# Tuning a minibinder against a fungal kinase-domain protein

The starting design is a helical minibinder of 90 residues, set against a fungal-type protein kinase domain-containing protein from Hypocreales. Every structure and binding outcome here comes from computation, and none from measurement.

Target sequence: MAIGVLKGHQNTYRHDLEAFLYVFLWTIITNRADDPPEASRLRQWSRGTWDELAARKSRDMACDGFEGILGEFALDFHPLKPLAERLRGILFPLREGTMWVGTDTDAEAVDELYEQVICAFEEAILGLESHE

Starting design: DENEEAIERFRRMLFLFNRFAYVLELILKSSKDSENIRNIAERFQNRPQEFKEELERRRKNGDDSSEEIKELYKKFMDDFSGDHFKIFYL

The binder's first helix lays mostly hydrophobic side chains across target F20, F121, I125 and their neighbors. Its R9, R12 and R19 form salt bridges with target D16, D111 and E122, while the fourth helix rests near target A19 and W26. Each trial mutates the current lead, initially this design. Mutated positions always belong to the binder.

## 1. What does L28Y do in the first helix?

L28 makes no lasting contact with the target. With tyrosine there, computed binding holds level. The ring finds no partner either, which probably explains the tie.

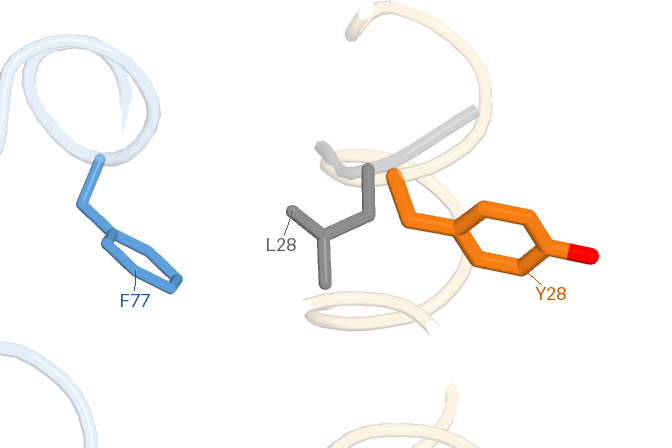
L28Y near target F77, with the old side chain in gray, the new one in orange and target residues in blue. Each close-up shows one of several predicted models, with close polar atoms joined by dashes; a bond that most other predictions lack is treated as absent in the text.

## 2. How does Y89F affect the fourth helix?

Y89 rests on target A19. Removing its hydroxyl leaves the prediction about the same. Phenylalanine keeps that contact, suggesting the ring is enough.

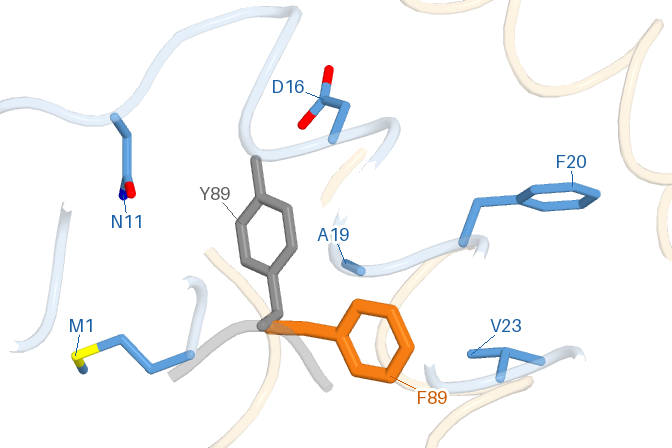
Y89F with target residues including D16, A19 and F20.

## 3. What happens with L16Y?

L16 lies against target F20 and V117. The modelled interaction is essentially unchanged. Tyrosine keeps both, reaches target L17 and Y114, and hydrogen-bonds to the Y114 backbone. There is apparently room for a ring, but the extra contacts bring no clear benefit.

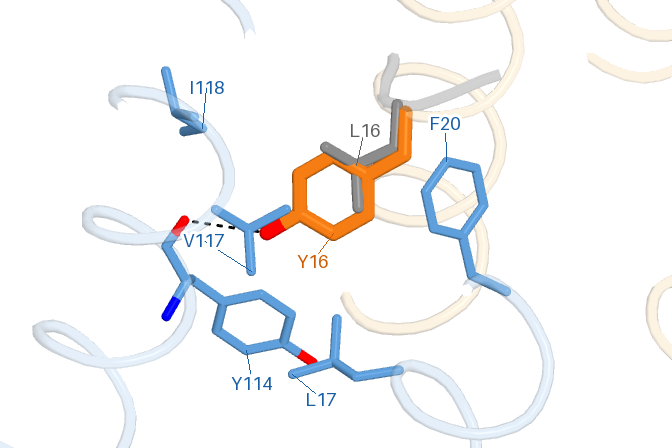
L16Y among target L17, F20, Y114, V117 and I118.

## 4. What about L28M?

This mutation returns to the leucine with no steady target partner. The prediction is a draw. Methionine, like tyrosine, fails to engage, so the position probably contributes little to the interface.

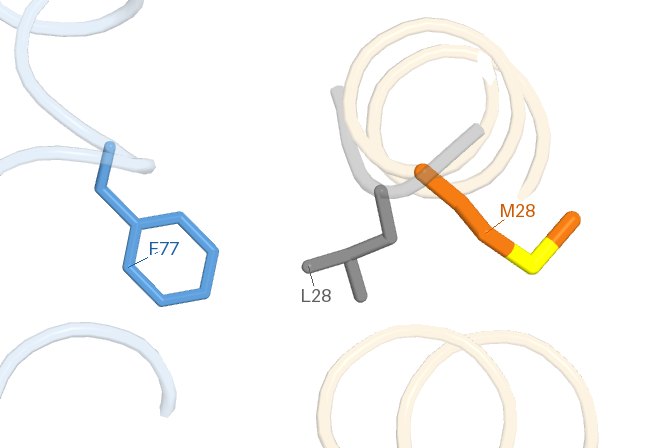
L28M near target F77.

## 5. How does N36E/F44S/H84I fare?

N36 hydrogen-bonds to target R32, F44 covers target V23 and T27, and H84 leans on target W26. Computed binding stays about where it was. None of the replacements holds a contact, but the binder shifts: its K29 pairs with target E132 and its F85 meets target T27. These gains may offset the losses.

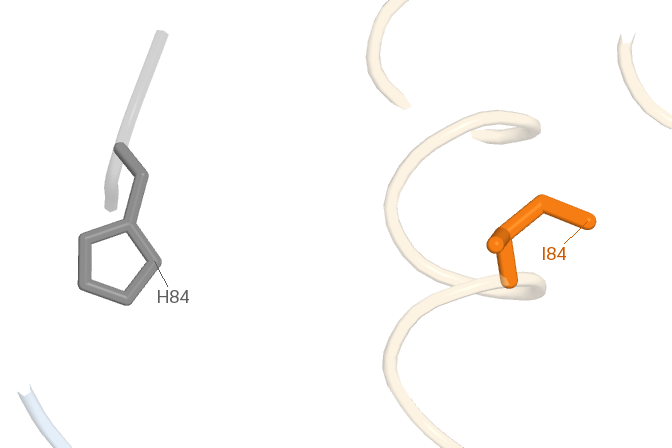
H84I, with the old binder overlaid on the new pose and no target residue close enough to draw.

## 6. Does K86H make a difference?

K86 only grazes target S46. The swap has no clear predicted effect. Histidine just brushes target M1, and although binder F88 and L90 also gain contacts with that residue, they seem to add little.

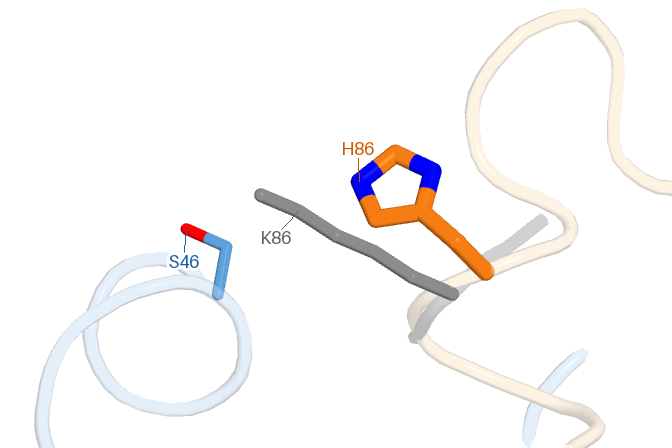
K86H beside target S46.

## 7. What comes of I27L?

I27 sits among target F77, P79, L80 and L128. The mutation is predicted to boost binding, and this design becomes the current lead.

Leucine keeps the first three partners and lets go of L128. Nearby, binder N36 gains contacts with target N31 and F77, and binder S34 replaces S31 in hydrogen-bonding to target D76. Leucine branches farther from the backbone than isoleucine, a shape that may fit this hydrophobic patch better and let its neighbors settle.

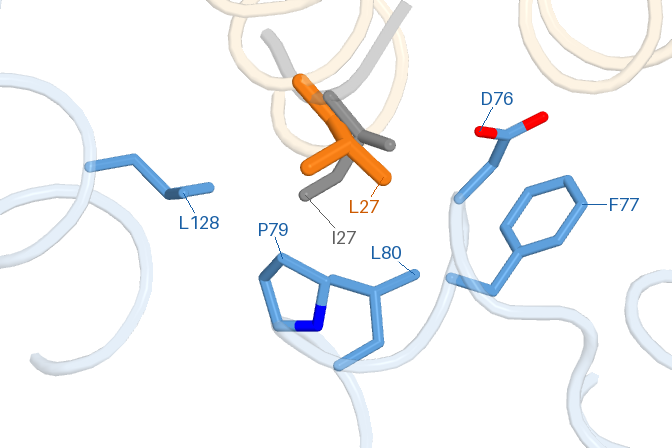
I27L with target D76, F77, P79, L80 and L128.

## 8. Where does R12Y/K32S/D83K land?

R12 forms a salt bridge with target D111 and touches target Y114, while K32 and D83 have no steady partners. The variant ties with the current lead in the prediction. Y12 gives up the bridge and lies against target Y114 and I118, perhaps an even trade. S32 stays unengaged, and K83 only skims target D34 and D35.

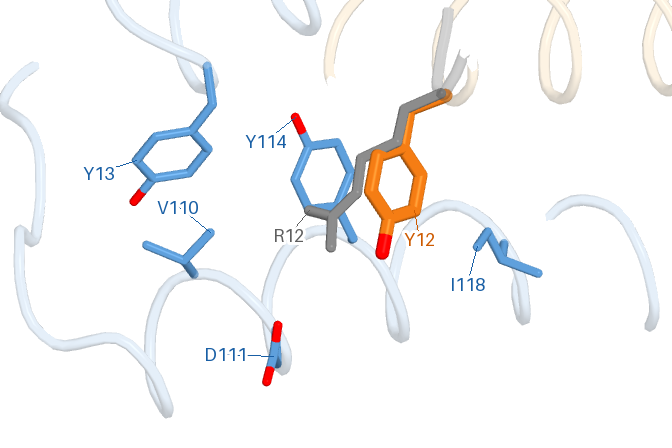
R12Y with target residues including D111, Y114 and I118.

## 9. What follows from F17I/F44Y/L90F?

F17 contacts target F20 and V23, F44 touches target T27, and L90 brushes the target's N-terminus. Modelled binding hardly moves. I17 retains only target F20, Y44 hydrogen-bonds to target T27, and F90 has no stable contact. Binder F20 and F80 both gain contact with target F20, possibly compensating for the smaller residue at 17.

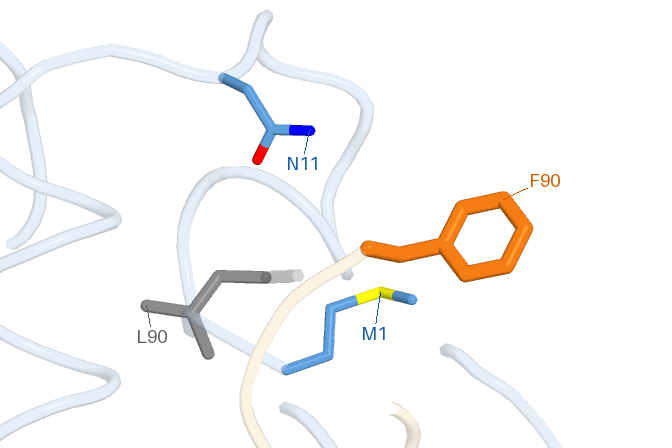
L90F near target M1 and N11, with the old binder overlaid on the new pose.

## 10. What does R12Y do alone?

Here only the arginine that contacts target D111 and Y114 is replaced. The result is no real change in computed binding. Tyrosine again settles on target Y114 and I118, supporting the idea that hydrophobic contact can stand in for this salt bridge.

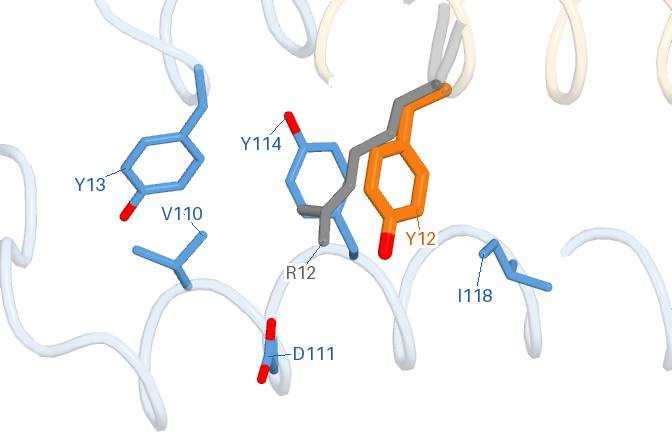
R12Y alongside target Y13, V110, D111, Y114 and I118.

## 11. How does Y22R/N36Y/L90E compare?

Y22 touches target I125 and hydrogen-bonds to target E129. N36 hydrogen-bonds to target N31, R32 and D76 and touches F77, while L90 grazes the target's N-terminus. The combination comes out ahead in the prediction and takes over as the current lead, with I27L retained.

R22 keeps target I125 and forms a salt bridge with E129. Y36 exchanges hydrogen bonds for packing against target N31, R32 and F77, and E90 has no steady partner. The charge pair and the broad ring are both plausible contributors, but no mutation here is tested separately.

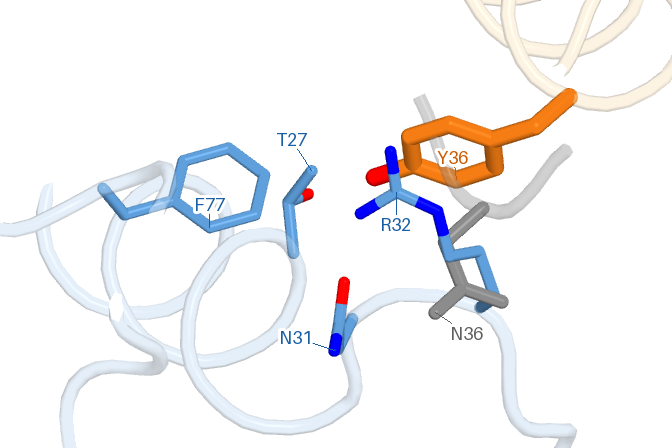
N36Y with target T27, N31, R32 and F77, the old binder overlaid on the new pose.

## 12. Does K32S alone change anything?

K32 sits in a loop with no lasting target contact. Predicted binding is much the same with serine. It is equally unengaged, so the charge here seems unimportant.

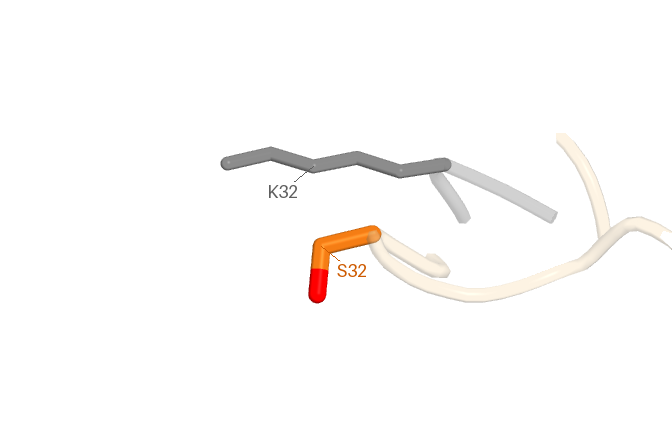
K32S, with the old binder overlaid on the new pose and no target residue near enough to show.

## 13. And D1S?

D1, at the binder's tip, has no steady hold on the target. The modelled interaction stays level, probably because serine has none either.

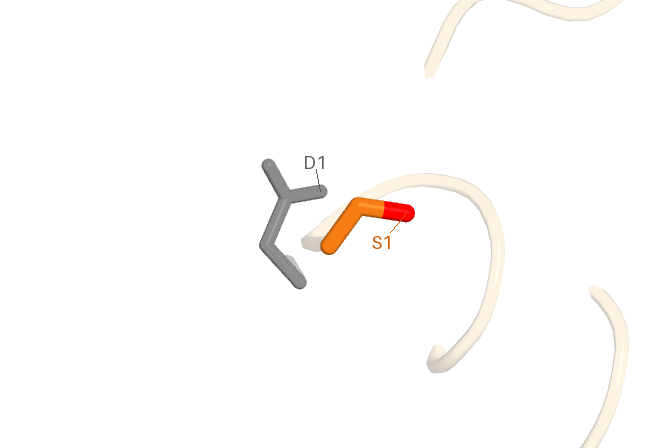
D1S, with no target residue close enough to draw.

## 14. What is the effect of R12Y/S31A/F44Y?

R12 contacts target D111 and Y114, S31 brushes target R32, and F44 rests on target V23 and T27. Computed binding goes down, and the current lead stays.

Y12 lies on target Y114 and I118, A31 touches target D76, and Y44 hydrogen-bonds to target T27 but loses V23. Binder D33 also drops its salt bridge to target R32. Both tyrosines were tolerated in the previous lead, so the cause could be S31A, the combination or the changed background.

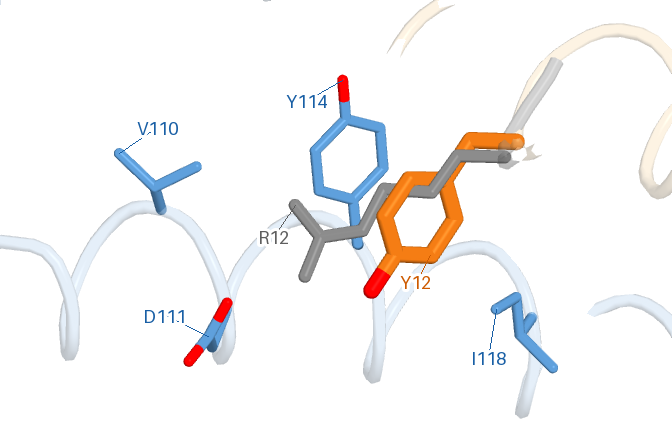
R12Y next to target V110, D111, Y114 and I118.

## 15. What does F15K bring?

F15 leans on target I118. The prediction shows little difference. Lysine also touches I118, its long carbon chain apparently substituting for the ring.

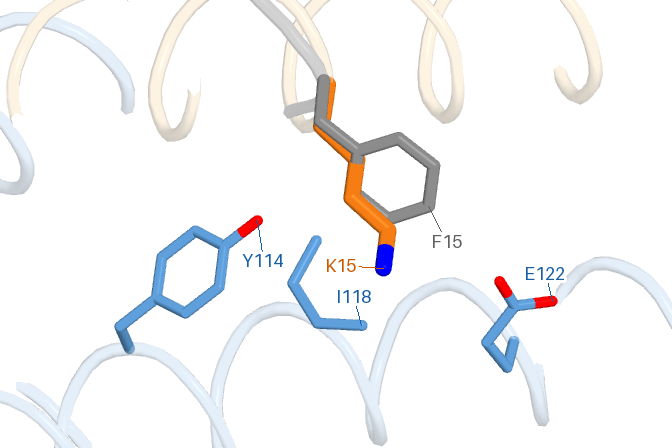
F15K with target Y114, I118 and E122.

## 16. How does R12E/F17Y/F44E play out?

R12 pairs with target D111 and touches Y114, F17 contacts target F20 and V23, and F44 covers target V23 and T27. The modelled interaction gets far weaker, and the variant is dropped.

E12 keeps only target Y114, Y17 keeps only target F20, and E44 has no steady contact. The salt bridges from binder R9 to target D16 and from binder R19 to target E122 vanish too. Repulsion between E12 and target D111 is a plausible cause, as is polarity near target V23, though the mutations cannot be judged individually.

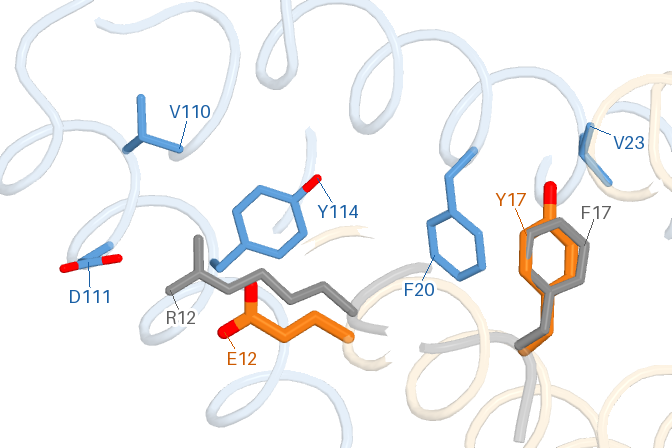
R12E and F17Y with target F20, V23, V110, D111 and Y114.

## 17. What about I87L?

I87 touches target M1, S46 and W50. Computed binding is about equal after the swap. Leucine holds none of those contacts, suggesting that this edge of the interface is forgiving.

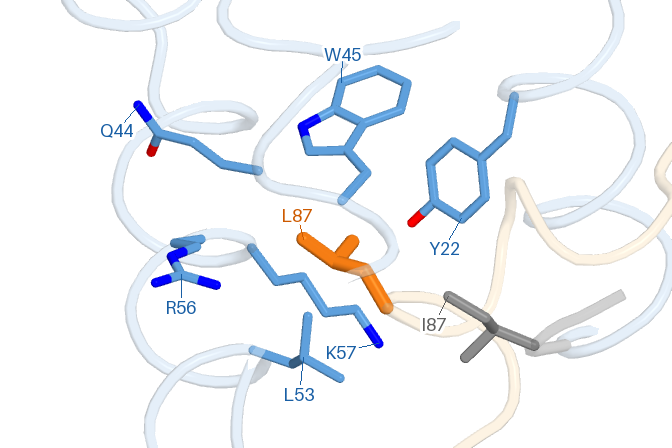
I87L near target residues including Y22, W45 and K57, with the old binder overlaid on the new pose.

## 18. What happens with R9N?

R9 forms a salt bridge with target D16. Asparagine neither boosts nor diminishes predicted binding appreciably. It touches target Y114 instead, while binder R12 gains contact with target I118 and binder M13 with target L17, which may cover the loss.

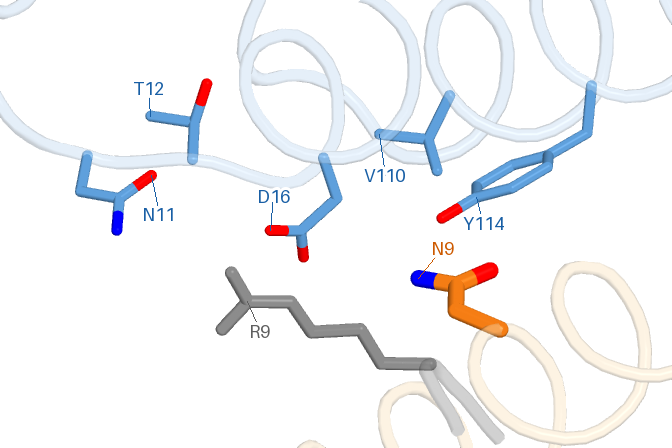
R9N among target N11, T12, D16, V110 and Y114.

## The final design and what this target wants

The best design comes from trial 11 and carries Y22R/I27L/N36Y/L90E. It comes out far ahead of the start in the prediction, with a confidently modelled interface.

Final design: DENEEAIERFRRMLFLFNRFARVLELLLKSSKDSEYIRNIAERFQNRPQEFKEELERRRKNGDDSSEEIKELYKKFMDDFSGDHFKIFYE

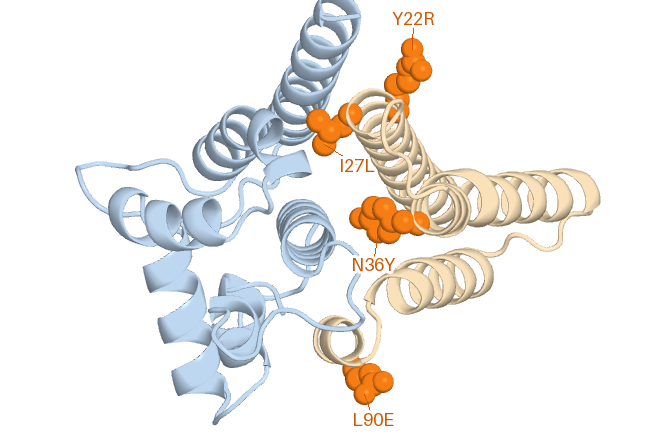
The whole final complex, with the target in pale blue, the binder in pale orange and side chains that differ from the start as orange spheres.

The predictions favor a hydrophobic face on the first helix. Binder M13, L16, F17, F20, V23 and L26 cover the surface around target F20, F121 and I125, though only positions 16 and 17 are varied here. The clearest single preference is leucine over isoleucine at binder position 27, against target F77, P79 and L80.

Along the rim, the favored design sets binder R9, R12, R19 and R22 against target D16, D111, E122 and E129, and lays binder Y36 on target N31, R32 and F77. R22 and Y36 are supported only as a package with E90. Binder F44, H84, F85 and F88 add ring contacts, while positions 1, 28 and 32 appear to offer little.

Giving up the salt bridge at binder position 9 or 12 is tolerated when packing takes its place. The predictions argue against R12Y/S31A/F44Y and, most strongly, against combining an acid facing target D111 with more polar side chains over target V23.